# A helical minibinder against a Strongyloides UPF0506 domain-containing protein

The starting design is a 92-residue minibinder with three helices, two of which form most of its interface with the target, a UPF0506 domain-containing protein from Strongyloides. The sequence shown for the target may be a single domain of that protein.

Target: MITLFLLASITIVNSKRYCGSQLKNFVAKTCGFAGEPTPCLKNNAENDLDELCCKNSCTINDVKRECCWTKSCLDRCYPGKKYNSGQVW

Starting design: SEKERKKATKAAVDIIRDALDTAIDIVKQMKESGKLDLALLKAAKTTQKISKKFIKEALKVDPKNEEYEAYLNQAKQSIKKTNKLIKQAENN

Modelled complex:
């Protein structure tokens, strides 16, 4: 309980506006996958993040929700690589 | 109803996922910098373990949910990595 509250208070992260190449770089860093040149995102994530981050402001957690780590996504994004579901280390 | 249980579970998992992601990032930053804080590593591990337990319960409600499976695997990997760093910090 206490630990969860402490980490929740650490997630009080300042919202920032990210557009264009700044948004692209922020997404690539946030959803980055070791050895891959492009991040794996949910369908329509680029449009959703442009609306959320550029037209408004967003936090790193908003971007993380658009990262896709499911087996279906990883197979789609990186055919033939056979990455495991939830592989982020 | 099953539909209502799945919807309520989804809302709770969204909160748990944010906490898990934060705990993972904190551990990654400490590993990257080499500046290990034992108390913070233990707090992150506690968050990861709580998240793992909750996501396991969420999978009982919605066993075919690929996102829950992914989050569970992230929690498991993170606990292992965090334990490794805790051992390093204790052996300073």
């Amino acid at each position: 309980m206490i630990t969860l509250f402490l980490l929740a208070s650490i997630t009080i992260v300042n919202s920032k506006r990210y557009c264009g190449s700044q948004l692209k770089n922020f997404v690539a860093k946030t959803c980055g996958f070791a050895g891959e040149p492009t991040p794996c995102l949910k369908n329509n994530a680029e449009n959703d993040l442009d609306e959320l981050c550029c037209k408004n402001s967003c936090t790193i957690n908003d971007v993380k929700r658009e990262c896709c780590w499911t087996k279906s996504c990883l197979d789609r994004c990186y055919p033939g690589k056979k990455y495991n579901s939830g592989q982020v280390w | 109803s099953e539909k209502e249980r799945k919807k309520a579970t989804k809302a709770a998992v969204d909160i748990i996922r944010d906490a898990l992601d934060t705990a993972i990032d904190i551990v990654k930053q400490m590993k990257e910098s080499g500046k290990l804080d034992l108390a913070l590593l233990k707090a992150a591990k506690t968050t990861q373990k709580i998240s793992k337990k909750f996501i396991k319960e969420a999978l009982k409600v919605d066993p075919k949910n690929e996102e829950y499976e992914a989050y569970l695997n992230q929690a498991k990997q993170s606990i292992k990595k965090t334990n490794k760093l805790i051992k390093q910090a204790e052996n300073n």

All structures and all effects on binding described here are computed with a model rather than measured.

Helix 1 of the binder lies against a basic stretch of target helix, where D18 forms a salt bridge with target R65 and D25 forms another with target K64. Binder D21 rests against K64, and binder R17 touches R65 despite their like charges. Helix 3 follows the target's W69–S72 segment and its C-terminal residues from S85 onward, while binder E67 pairs with target K42. The target's terminal tryptophan, W89, sits between the two helices, among binder I24, V27, K28, Q77, S78 and K81. Helix 2 contributes a contact from T47 to target L7.

Each step makes one or more substitutions in the parent sequence, meaning the best design so far, and is judged against it. Substitutions always refer to the binder.

## Around the target's C-terminal tail

Step 1 combines I26→R, K28→R, E66→Q and Q74→M, and predicted binding is essentially unchanged. In helix 1, position 26 has no stable target contact in either form, and R28 keeps the contact with target W89 but not the lysine's hydrogen bond to the V88 backbone. In helix 3, Q66 only grazes target T70 and S72, whereas M74 covers target W69, G86 and V88 as the glutamine does. The pose shifts, and binder Q77 loses its hydrogen bond to the target G86 backbone. Small effects may be cancelling, and the starting design remains the parent sequence.

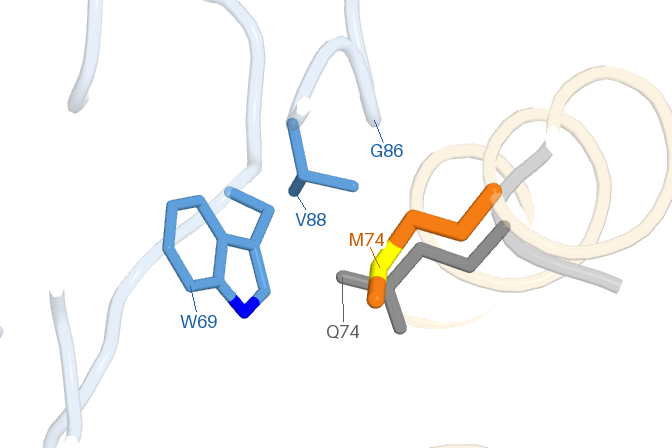
Q74→M beside target W69, G86 and V88, with the old side chain in gray, the new one in orange and target residues in blue. In every panel, a dashed line is a polar contact in that particular model; some don't hold up in repeat predictions, and the text doesn't count them.

Step 2 makes K81→M in helix 3, which is predicted to bind more tightly. Both side chains lie against target W89, so the contacts alone do not explain the difference. Methionine has a similar reach and flexibility to lysine and may fit the indole ring well in this setting. M81 is carried forward.

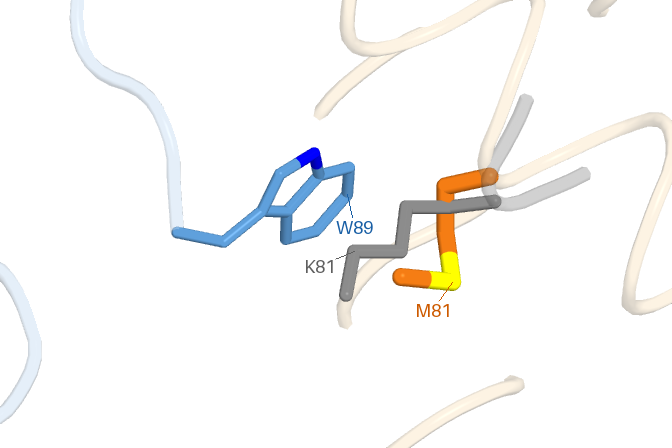
K81→M next to target W89.

In step 3, A44→M with Q74→Y is disfavored by the calculation. M44 gives helix 2 a new contact with target L7, but Y74 touches only V88 of the target residues that the glutamine spans, leaving W69 and G86. Binder Q77 also loses a hydrogen bond that it makes to the target V88 backbone in the parent sequence. A rigid ring may follow this surface less well than a flexible chain, although the two substitutions are not separated. Neither is kept.

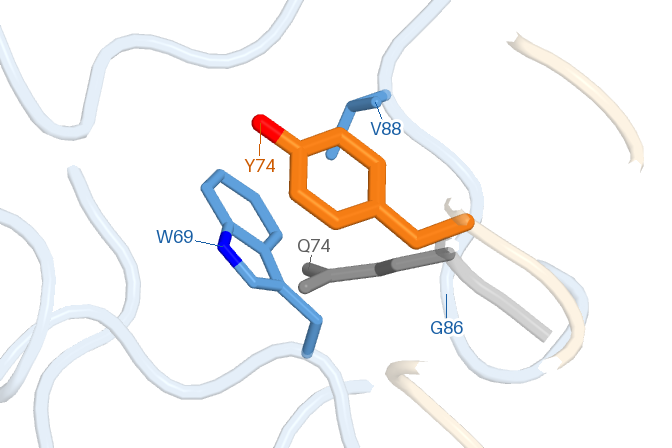
Q74→Y with target W69, G86 and V88.

V27→H, in step 4, brings a predicted loss. The valine on helix 1 sits against target W89, which the histidine scarcely reaches. Binder I24 picks up contact with that ring, but the bond from Q77 to the target V88 backbone disappears. A compact nonpolar side chain seems to suit the tryptophan better than a polar imidazole, and V27 stays.

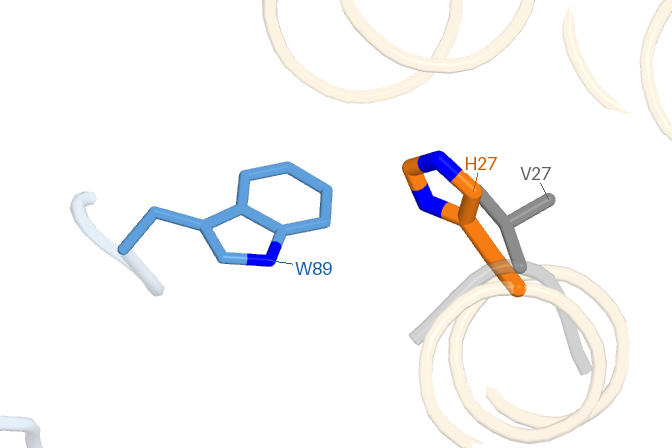
V27→H beside target W89, with the old binder laid onto the new pose.

## The surface formed by target K64, W69 and T70

Step 5 introduces D21→Q in helix 1, and the calculation favors it. Old and new residues both touch target K64, so no new contact accounts for the gain. The aspartate forms no salt bridge there, and a longer, neutral side chain may lie along the lysine without the cost of partly burying a charge. Q21 enters the parent sequence.

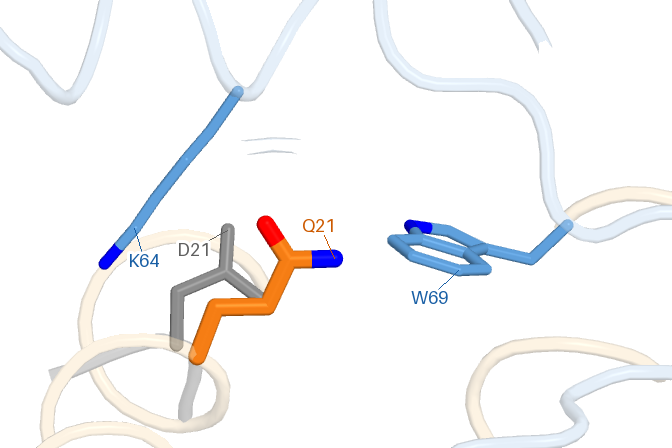
D21→Q near target K64 and W69.

Step 6 pairs A70→V with Q74→H, both in helix 3, and is predicted to bind much more weakly. V70 still touches target W69 and T70 and adds G86, but the hydrogen bond from its backbone to target S85 is gone. H74 keeps the glutamine's neighbors and gains a bond to the target G86 backbone, while binder K28 loses contact with target V88. The added contacts evidently do not compensate. The branched valine may crowd a close approach between the chains, though the histidine could also be responsible. Both are discarded.

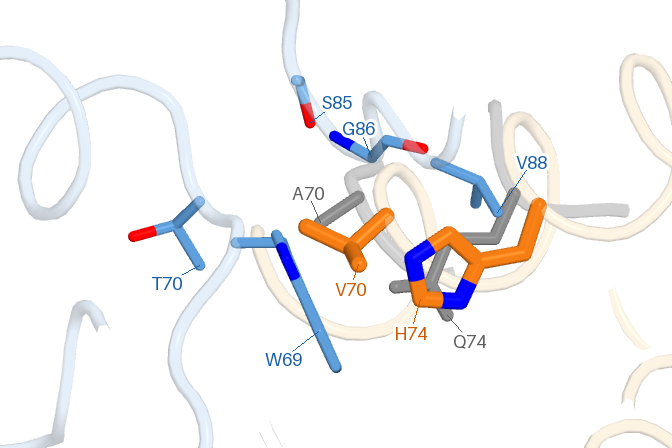
A70→V and Q74→H among target W69, T70, S85, G86 and V88.

For step 7, Q21→W together with A70→S gives a predicted gain. Where the glutamine touches only target K64, the tryptophan spreads over N61, K64, R65 and W69. A broad indole is well suited to lying against the long stems of basic side chains and against another aromatic ring. S70 remains small, keeping the contact with target T70 and the backbone bond to S85 while giving up W69.

Elsewhere, binder I24 gains contact with target W89, and binder I26 and T47 with target L7 and L4, respectively. Binder K28 draws away from target V88, and Q74 from target W69. The wider coverage by W21 is a plausible cause of the gain, but its share is not isolated. Both substitutions are retained.

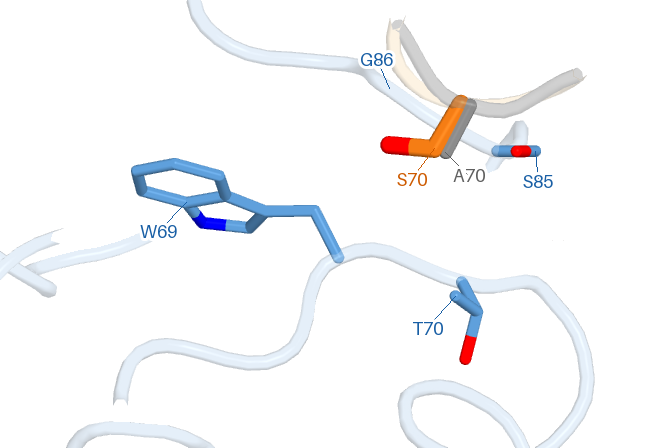
A70→S with target W69, T70, S85 and G86.

## Polar contacts along helices 1 and 3

Step 8 makes I24→Q, A44→V, E66→R and M81→Q, and the result is predicted to bind more weakly. Q24 still meets target W89, Q81 hardly does, and V44 has no stable partner. R66 stays against target T70 but lacks the glutamate's hydrogen bonds to the side chain and backbone of S72, as might be expected when an acceptor gives way to a donor. Binder K28 and Q77 lose their bonds to the backbone of the target's tail, while binder S70 and Q74 gain contacts with target W69. Either the lost bonds or the more polar setting for W89 could matter. The parent sequence stands.

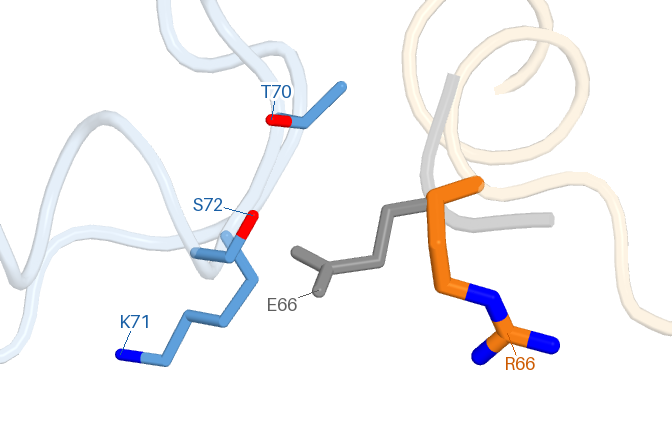
E66→R beside target T70, K71 and S72.

In step 9, D25→E and Q77→R leave predicted binding about where it was. E25 preserves the salt bridge with target K64 and also reaches I60. R77 trades hydrogen bonds to the target G86 and V88 backbone for one to the W89 backbone, plus a contact with Q87. Both substitutions appear to exchange one workable arrangement for another, and neither is adopted.

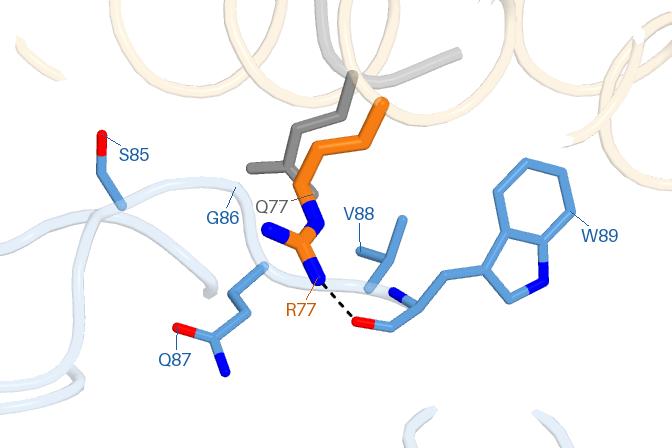
Q77→R along target S85, G86, Q87, V88 and W89.

A large predicted loss follows R17→T, D25→P, A43→K and E66→N in step 10. T17 no longer reaches target R65, P25 gives up the salt bridge with target K64, and K43 in helix 2 loses a marginal contact with target T3. N66 touches target T70 without bonding to S72. Binder W21 also slips off target N61 and R65. Proline lacks the amide hydrogen needed within a helix and may distort helix 1, but with so many interactions lost the cause cannot be assigned. None of these is carried forward.

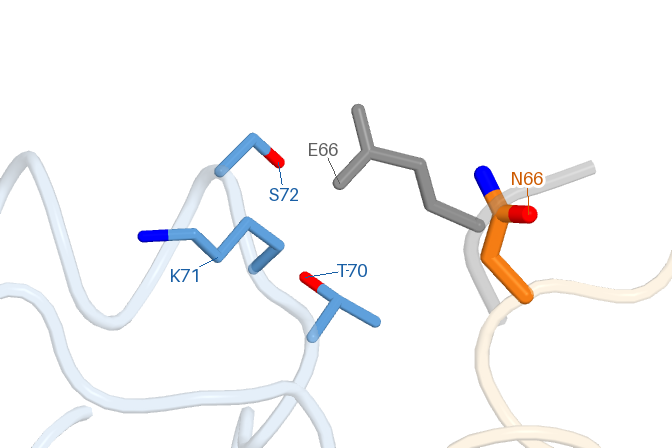
E66→N with target T70, K71 and S72.

## The tryptophan site and the face of helix 3

Step 11 makes S78→L, which the calculation disfavors. Leucine touches target W89 as serine does, and binder Q77 gains contact with it too, but I24 and V27 on helix 1 both lose the ring. Binder E66 also loses its bond to the target S72 backbone. The larger side chain probably displaces the tryptophan from its place between the helices, so that added hydrophobic bulk costs more than it provides. S78 is kept.

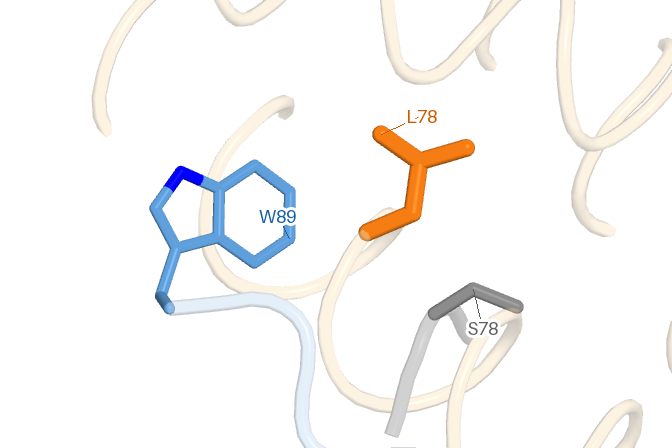
S78→L against target W89.

Step 12 combines A43→L, E67→D, S70→A and Q77→S, with weaker predicted binding. D67, a methylene shorter than glutamate, no longer forms the salt bridge with target K42. A70 touches target W69 in place of T70 and lacks the backbone bond to S85. Since alanine makes that bond in the starting design, this loss probably reflects its altered surroundings. S77 bonds to target W89 instead of the G86 and V88 backbone, and L43 merely brushes target I10. Reduced polar reach along helix 3 is a reasonable explanation, and the set is dropped.

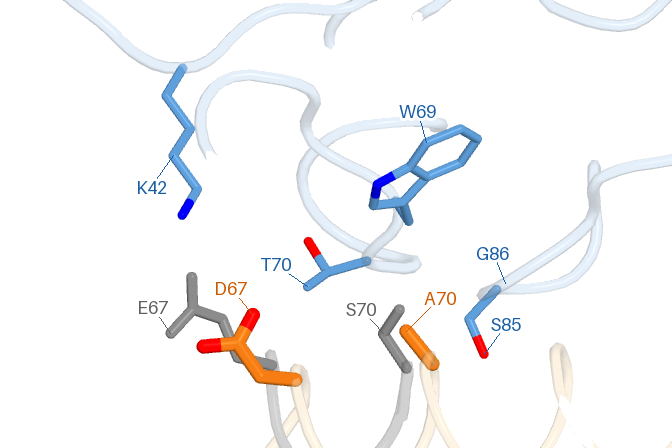
S70→A and E67→D with target K42, W69, T70, S85 and G86.

Step 13, comprising I16→F, A44→S, N73→T and M81→K, is favored by the calculation. Neither F16 in helix 1 nor S44 in helix 2 has a stable target contact. T73 rests on target N84, replacing the asparagine's contact and hydrogen bond with S85. The restored K81 lies on target W89 and now also donates hydrogen bonds to the backbone of G86 and W89, which methionine's side chain cannot do.

Binder T22 gains a hydrogen bond to target N61, and Q74 settles against target W69 and S85. Binder I26 and T47 leave target L7, and K28 loses its bond to the target V88 backbone. Given step 2, the preferred residue at position 81 may depend on its neighbors, or the gain may come from the other substitutions. All four pass into the parent sequence.

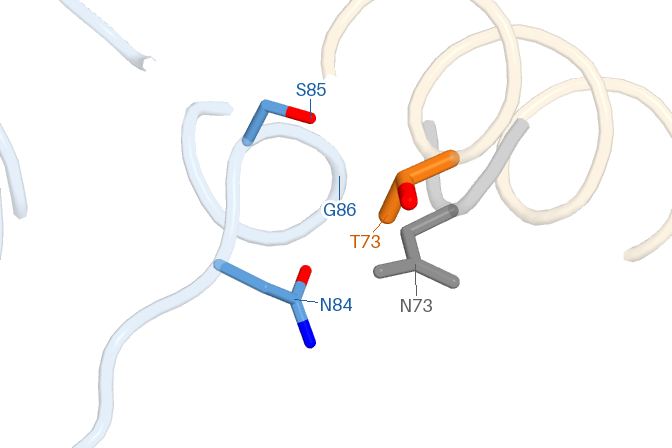
N73→T near target N84, S85 and G86.

In step 14, T46→N with E66→A produces a predicted loss. Position 46 in helix 2 has no stable contact before or after. A66 still touches target T70, but cannot replace the glutamate's hydrogen bonds to the S72 side chain and the K71 and S72 backbone. Those bonds are the likeliest source of the difference, although an indirect effect of N46 is possible. The parent sequence is unchanged.

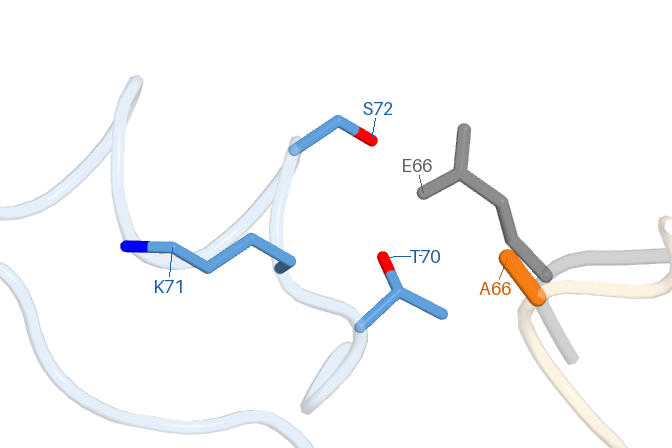
E66→A beside target T70, K71 and S72.

## Helix 1 opposite target N61 and R65

R17→Y, in step 15, is predicted to weaken binding. It removes the like-charge pairing with target R65, yet the tyrosine only skims K64, R65 and W69. Binder W21 loses target N61 and R65 and touches V88 instead, while the backbone bond from binder S70 to target S85 gives way to a bond with the W69 backbone. The arginine's contact, and its apparent help in positioning W21, may outweigh the repulsion. R17 remains.

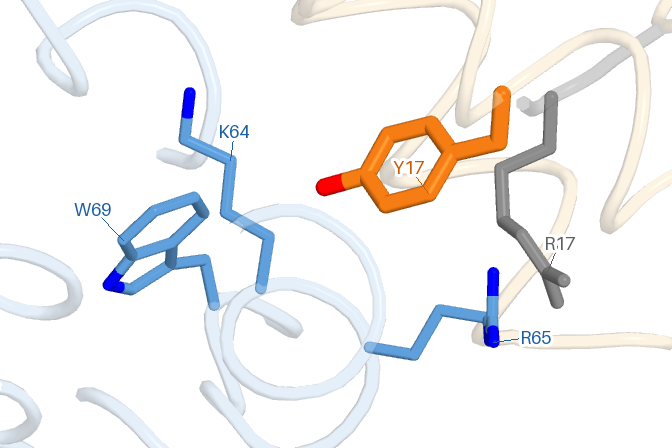
R17→Y with target K64, R65 and W69.

Step 16 makes W21→Y, T22→N, T73→N and K81→F, and the calculation strongly disfavors it. Y21 retains only target K64 from the patch covered by tryptophan, and N22 bonds to K64 rather than N61. N73 returns to target S85, while F81 touches target W89 without the lysine's hydrogen bonds. The pose shifts, with binder Q74 and Q77 losing contact with target S85 and G86, respectively, although K28 regains its bond to the target V88 backbone. Reduced coverage at position 21 and the lost bonds at 81 may both contribute. The set is not retained.

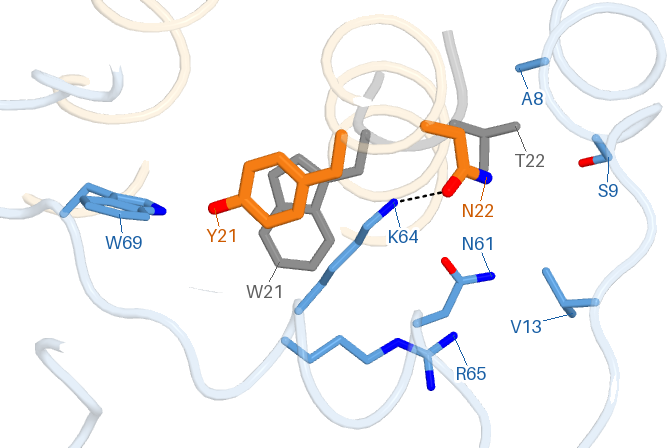
W21→Y and T22→N with target A8, S9, V13, N61, K64, R65 and W69.

## What the target favors

The best design overall is that of step 13. It has a confidently modelled interface and is predicted to bind far more tightly than the starting design, from which it differs by I16→F, D21→W, A44→S, A70→S and N73→T.

Final design: SEKERKKATKAAVDIFRDALWTAIDIVKQMKESGKLDLALLKASKTTQKISKKFIKEALKVDPKNEEYESYLTQAKQSIKKTNKLIKQAENN

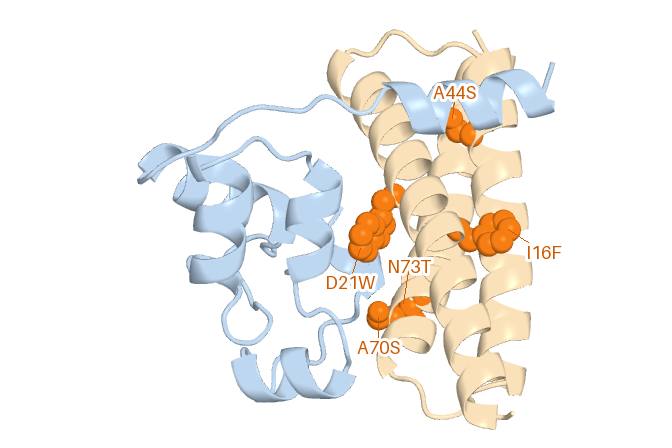
The whole final complex, with the target in pale blue, the binder in pale orange and side chains that differ from the starting design as orange spheres.

On helix 1, the predictions favor a neutral residue at position 21, with tryptophan giving the broadest coverage of target N61, K64, R65 and W69. Around it, the best design keeps acidic residues at 18 and 25 for target R65 and K64, and T22 for target N61. Arginine is preferred to tyrosine at 17 despite the nearby positive charge.

Target W89 appears best served by nonpolar binder residues at 24 and 27, a small one at 78, and a long, flexible one at 81, either methionine or lysine according to context. Along the rest of helix 3, the favored designs have glutamate at 66 to bond with target K71 and S72, and glutamate at 67 to reach target K42. They keep position 70 small, next to target S85, and place flexible polar side chains at 74 and 77 along the tail.

The calculations argue most directly against histidine at 27, leucine at 78 and tyrosine at 17. Combined substitutions suggest, less certainly, avoiding proline at 25, valine at 70, rings at 74 or 81, and the loss of either glutamate's polar contacts.